# An antibody Fv against the helical face of EthD

The surface this antibody covers on EthD, an ethyl tert-butyl ether degradation protein from Alphaproteobacteria, is a helical stretch and the loops beside it, where acidic side chains mix with aromatic and aliphatic ones. All structures and outcomes here are computed rather than measured, and real binding may differ.

Target sequence: MPMPRFKMLVFSEPFEGREEDFNTWYTGRHLDDICALPGFSGAQRFKLHSVSMGKTLNKYLAIYDLEHDDPDWVVENMFAHRDTAAMPIDPAFNLDATTVMVYEELTPPVTAKS

Starting Fv: VH: QVQLQESGPGLVKPSETLSLTCTVSGGSVSGSDITLGWIRQPPGKGLEWIGSIQDEIVTQYNPSLKSRVTISVDTSKNQFSLKMNSMTAADTAVYYCARLDLELDRRIGMLRASDFEYWGQGTLVTVSS VL: QSALTQPPSVSGAPGQRVAISCTGSSAYINSVTDIHWYQQLPRTAPKLLIYGNNKRASGVPDRFSGSQSGTSASLVITGLQPEDEADYFCQSFRYVSRTAVFGTGTKVTVL

Antibody residues are labelled heavy or light and numbered sequentially along each chain. At the start, light V32 in CDR-L1 rests on target W73 and E76. In CDR-L3, light R94 forms salt bridges with target D70 and E76, light Y95 and V96 make backbone hydrogen bonds to target E76, and light S97 hydrogen-bonds to target D72. From CDR-H3, heavy M110 lies against target F79, heavy L104 meets target L95, and heavy R106 pairs with target D96. Each round edits the best design so far, the incumbent.

## CDR-L3, CDR-H3 and their surroundings

In round 1, predicted binding after light S97R is reduced. The serine touches and hydrogen-bonds to target D72, while the arginine keeps the packing and forms salt bridges with target D70 and D72. The charges match, so the cost may lie in fitting and ordering a long side chain where a short one suffices.

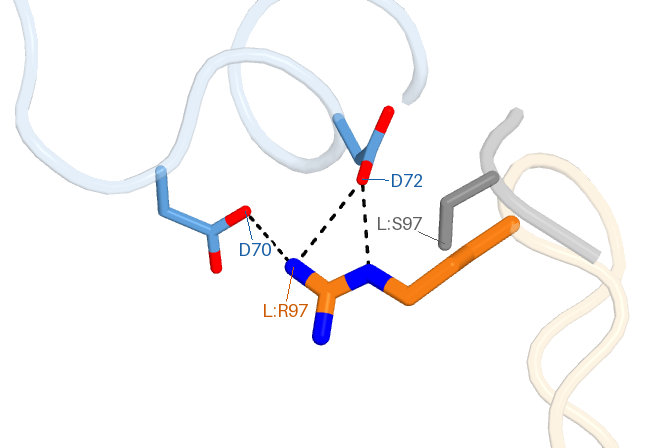
Light S97R beside target D70 and D72, with the old side chain gray, the new one orange and target residues blue. Each close-up shows one of several predicted models, with close polar atoms joined by dashes; the discussion ignores those that don't recur across predictions.

In round 2, the heavy L104Y variant is predicted to engage the target less strongly than the incumbent. Leucine's contact with target L95 gives way to packing and a hydrogen bond on target D96. Contacts gained elsewhere do not compensate, which suggests that the nonpolar leucine pairing is worth more.

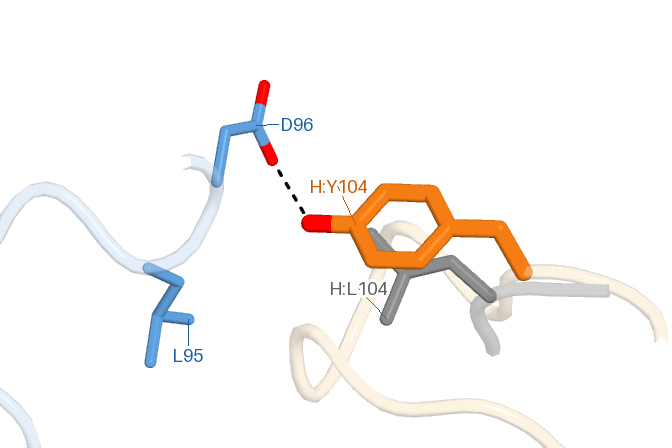
Heavy L104Y with target L95 and D96.

Checked in silico, round 3's heavy L102F/light S31G looks like an upgrade, and it becomes the incumbent. Neither position holds a steady target contact before or after. Nearby, however, heavy I108 settles on target F79, light T33 hydrogen-bonds to target E76, and light R94 leans on target D72. The effect is probably indirect, through loop shape, and cannot be assigned to either edit.

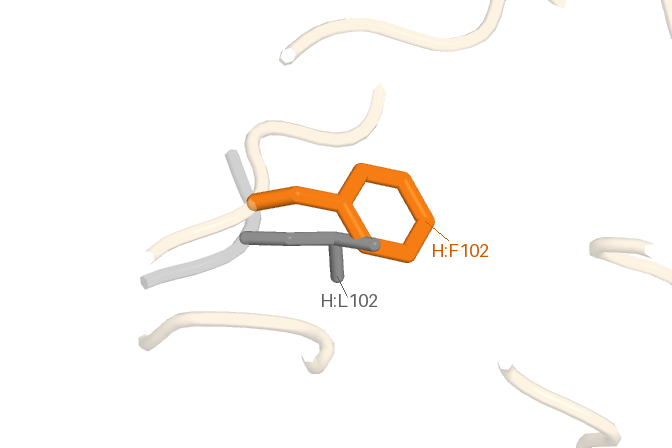
Heavy L102F, with no target residue near enough to draw.

In round 4, heavy R106F/light T33S/light S97A is modelled as roughly equivalent to the incumbent, which stays. Phenylalanine gives up arginine's salt bridge to target D96 and backbone hydrogen bond to target R82, and light S33 lets go of target E76. Light A97 trades its hydrogen bond to target D72 for packing and a backbone bond to target E76, which also gains a salt bridge from light R94. Gains and losses may cancel.

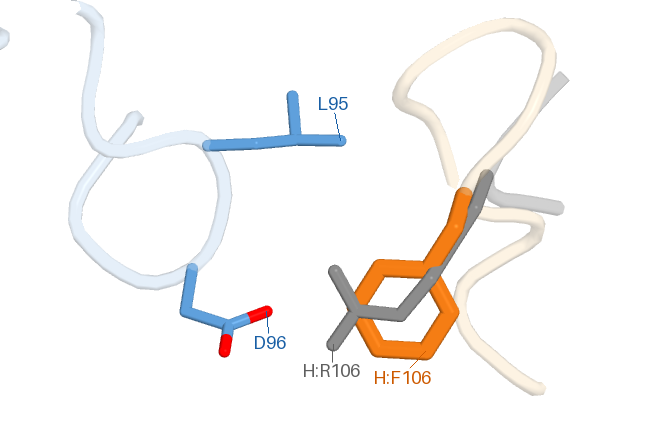
Heavy R106F with target L95 and D96.

Under round 5's heavy L104V/light R94S, interaction is expected to be strongly disfavoured. The edits shorten the side chain covering target L95 and remove the charge paired with target D70. The variant cannot be placed reliably on the target, so its contacts are unknown, and either edit could be responsible.

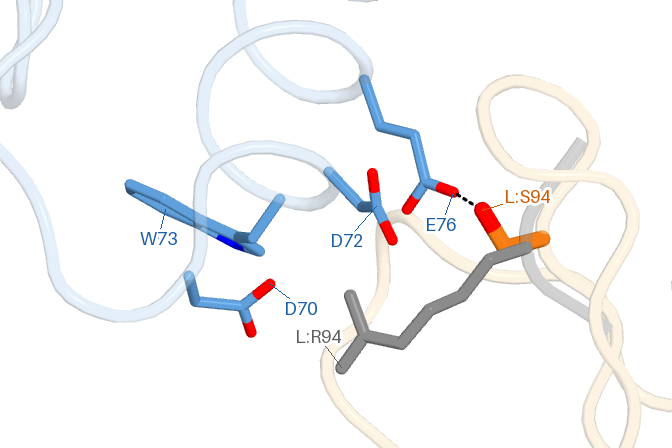
Light R94S with target D70, D72, W73 and E76.

Round 6, heavy I108A/light V96Y/light S97K, is computed to be sharply affinity-lowering. In the incumbent, heavy I108 covers target F79, light V96 fits against target V75 and E76, and light S97 bonds to target D72. No trustworthy arrangement emerges for the variant. Crowding in CDR-L3 would agree with round 1, but lost heavy-chain packing is also plausible.

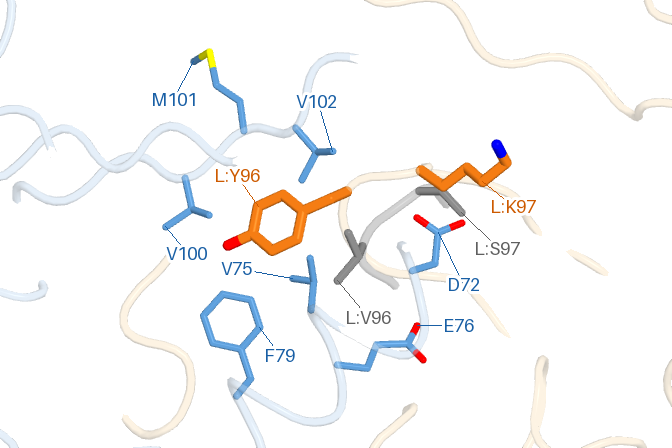
Light V96Y/S97K with target residues including D72, V75, E76 and F79.

## Around target F79 and R82

In round 7, predicted binding after heavy G109S is greatly reduced. This CDR-H3 glycine only grazes target F79, R82 and L95. Serine packs against the latter two and hydrogen-bonds to target R82, while heavy R106 loses its backbone bond to that residue. The added side chain seems to disturb how the loop sits.

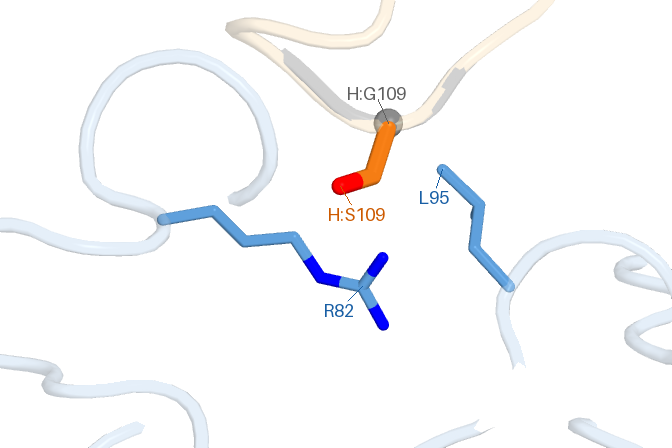
Heavy G109S with target R82 and L95.

In round 8, the heavy I108F/light V32M/light T99K variant is predicted to engage the target about as strongly as the incumbent, and is not kept. Phenylalanine still covers target F79, methionine extends valine's helix contacts to target A80, and lysine, like threonine, only brushes target D72. Target E76 gains a salt bridge from light R94 but loses hydrogen bonds from light T33, Y95 and V96, perhaps offsetting the extra packing.

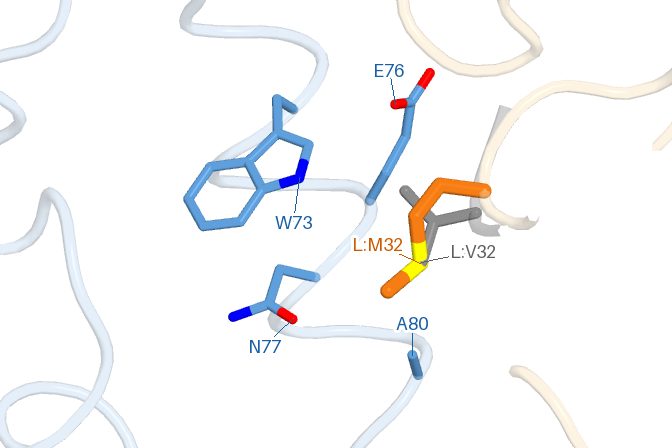
Light V32M with target W73, E76, N77 and A80.

Round 9's heavy G109W looks, by computation, like a major downgrade. Where glycine hardly made contact, tryptophan reaches target R82, I89, F93 and L95. Meanwhile heavy I108 leaves target F79 and replaces heavy R106 as the backbone partner of target R82, and light T33 releases target E76. The ring apparently finds room at its neighbours' expense.

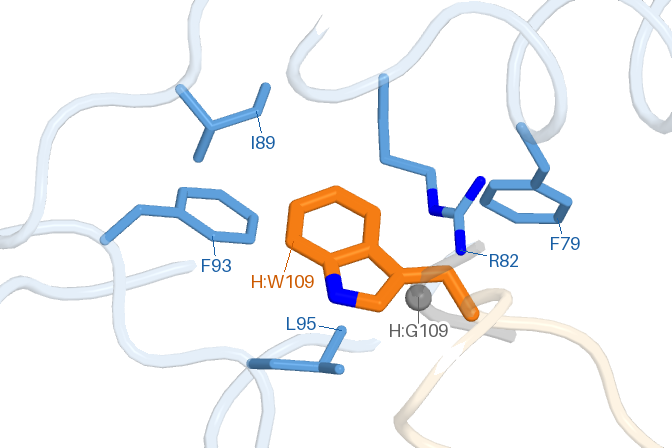
Heavy G109W with target F79, R82, I89, F93 and L95.

In round 10, heavy G109A behaves as a compromised binder in the prediction, though less severely than serine or tryptophan. The methyl group packs against target F79, R82 and L95 and no contact is lost, so contacts do not explain the result. With all three replacements faring worse, the loop probably needs glycine's backbone freedom or its minimal size.

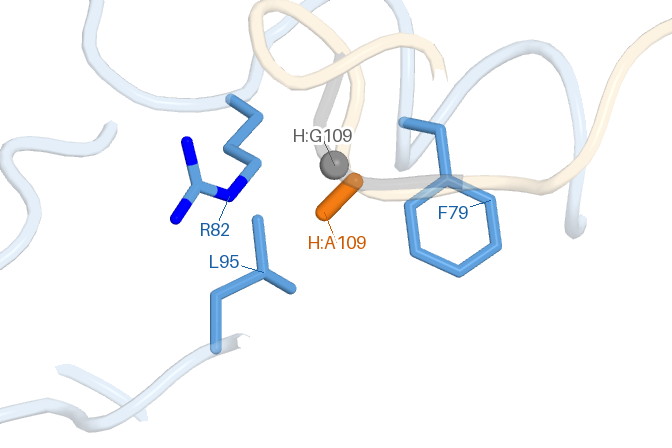
Heavy G109A with target F79, R82 and L95.

Under heavy M110L, in round 11, interaction is expected to be disfavoured. Leucine keeps methionine's contact with target F79 and adds target V100, while light T33 loses its hydrogen bond to target E76. A bulky branched side chain may sit awkwardly here despite touching more of the target.

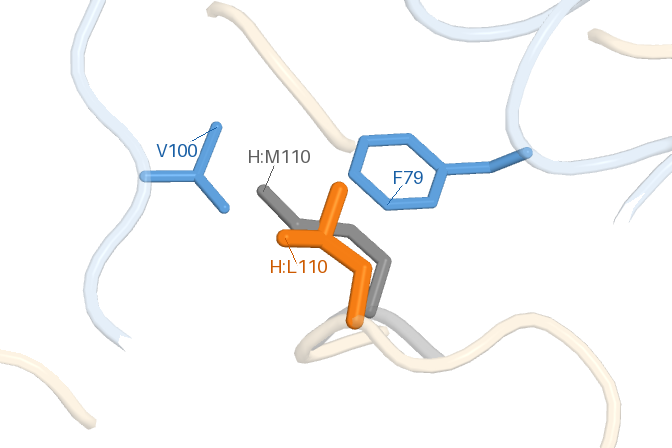
Heavy M110L with target F79 and V100.

Round 12, heavy M110A, is computed to be affinity-enhancing and is carried forward. Alanine still touches target F79, and light Y95 now packs against that ring too. Taken with the leucine result, this suggests that a small side chain lets both chains close around target F79.

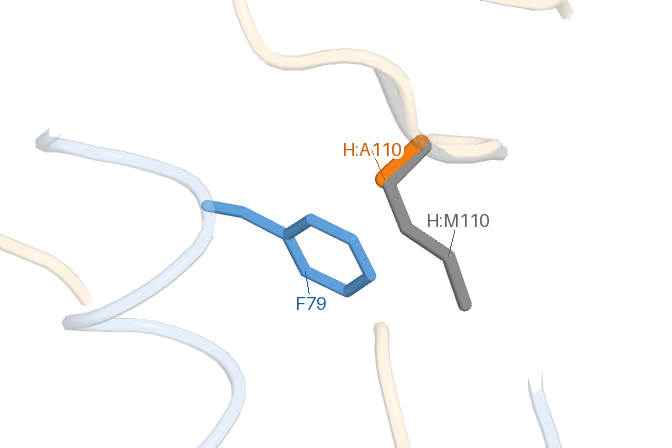
Heavy M110A with target F79.

## Supporting positions and the edges of the site

In round 13, predicted binding after heavy Q60H/heavy F116K/light A57P is improved, giving a new incumbent. These positions, in CDR-H2, CDR-H3 and CDR-L2 respectively, have no lasting target contact in either form. Light V32 gains packing on target N77, and light T33 loses its bond to target E76. These shifts do not readily explain the gain, and no edit can be singled out.

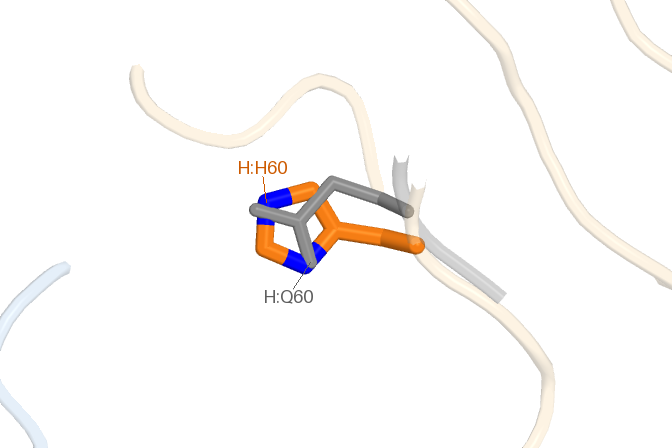
Heavy Q60H, with no target residue close enough to show.

In round 14, the light R94W variant is predicted to engage the target about as strongly as the incumbent, so arginine stays. Tryptophan loses the salt bridge to target D70, keeps contact with target D72 and adds packing on target E76. A broad ring can apparently stand in for the charge pair.

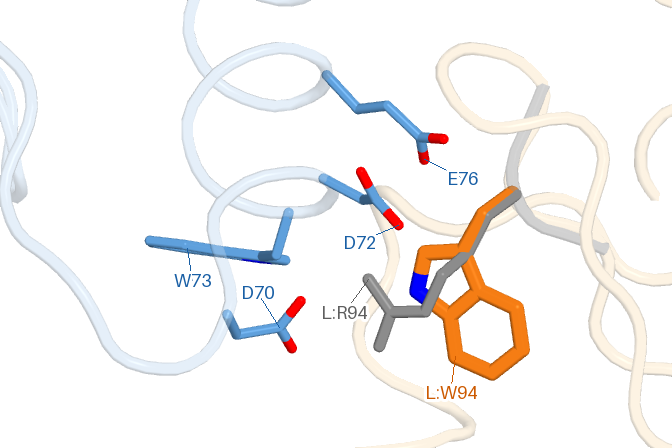
Light R94W with target D70, D72, W73 and E76.

Checked in silico, round 15's heavy R106Y/heavy R107W/light Y95W looks like a severe downgrade. Heavy Y106 packs on target L95 and D96 and hydrogen-bonds to the latter, but lacks arginine's salt bridge and backbone bond to target R82. Heavy W107 loses arginine's hydrogen bonds to the backbone of target A80 and R82. Light W95 preserves tyrosine's contacts, although light V96 comes off target F79. Since heavy R106 was replaced without net cost in round 4, heavy R107W is a reasonable suspect, but it is never tested alone.

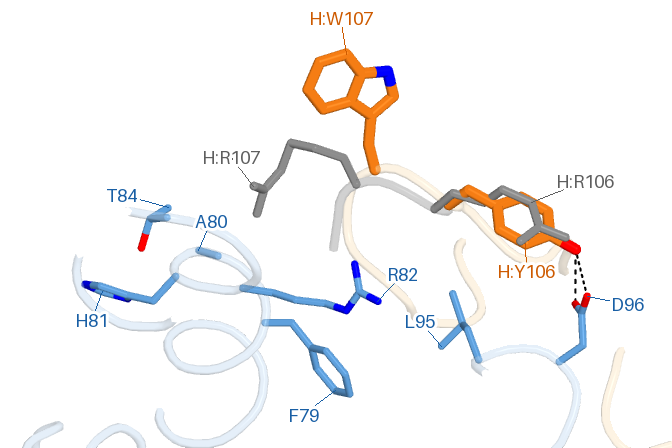
Heavy R106Y/R107W with target residues including A80, R82, L95 and D96.

In round 16, heavy I108R is modelled as about equivalent to the incumbent and is not adopted. Arginine keeps isoleucine's contact with target F79 and also reaches target A80, presumably using its aliphatic stem for the packing.

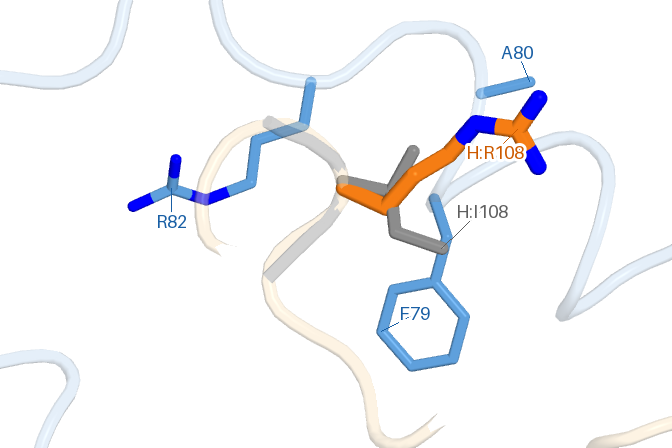
Heavy I108R with target F79, A80 and R82.

## The whole interface

The best design is the incumbent from round 13, carrying heavy Q60H/L102F/M110A/F116K and light S31G/A57P. It is predicted to bind far better than the starting Fv, with a confidently modelled interface.

Final Fv: VH: QVQLQESGPGLVKPSETLSLTCTVSGGSVSGSDITLGWIRQPPGKGLEWIGSIQDEIVTHYNPSLKSRVTISVDTSKNQFSLKMNSMTAADTAVYYCARLDFELDRRIGALRASDKEYWGQGTLVTVSS VL: QSALTQPPSVSGAPGQRVAISCTGSSAYINGVTDIHWYQQLPRTAPKLLIYGNNKRPSGVPDRFSGSQSGTSASLVITGLQPEDEADYFCQSFRYVSRTAVFGTGTKVTVL

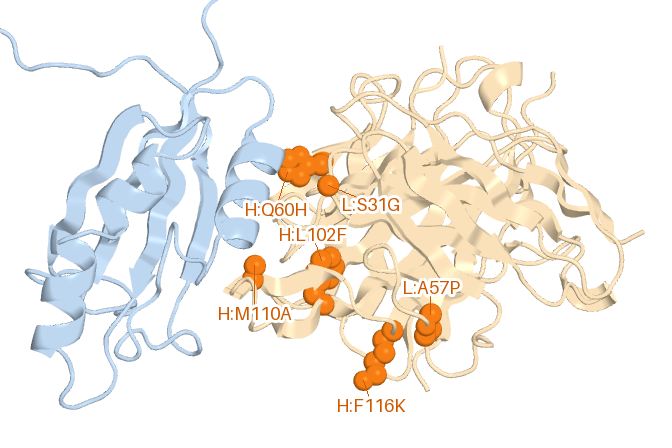
The final complex, with the target pale blue, the binder pale orange and side chains changed from the start as orange spheres.

Along the target's acidic stretch, the predictions favour a compact CDR-L3: light Y95 and V96 making backbone bonds to target E76, and a small residue at light 97, rather than a long cation, facing target D72. Light 94 accepts either arginine paired with target D70 or a packing tryptophan, and a nonpolar light 32 covers target W73, E76 and N77.

Target F79 is the hydrophobic centre, shared by light Y95 and V96 and heavy 108 and 110. Here the predictions favour alanine at heavy 110, glycine at heavy 109 and a side chain long enough to reach the ring at heavy 108. Beside it they favour heavy L104 on target L95 and, less certainly, arginines at heavy 106 and 107 for target D96 and the backbone of target A80 and R82.

They argue against any side chain at heavy 109, bulk at heavy 110, and accepting an edit merely because it adds contacts. The predicted gains come from trimming a contact residue and from grouped edits at positions with no steady hold on the target.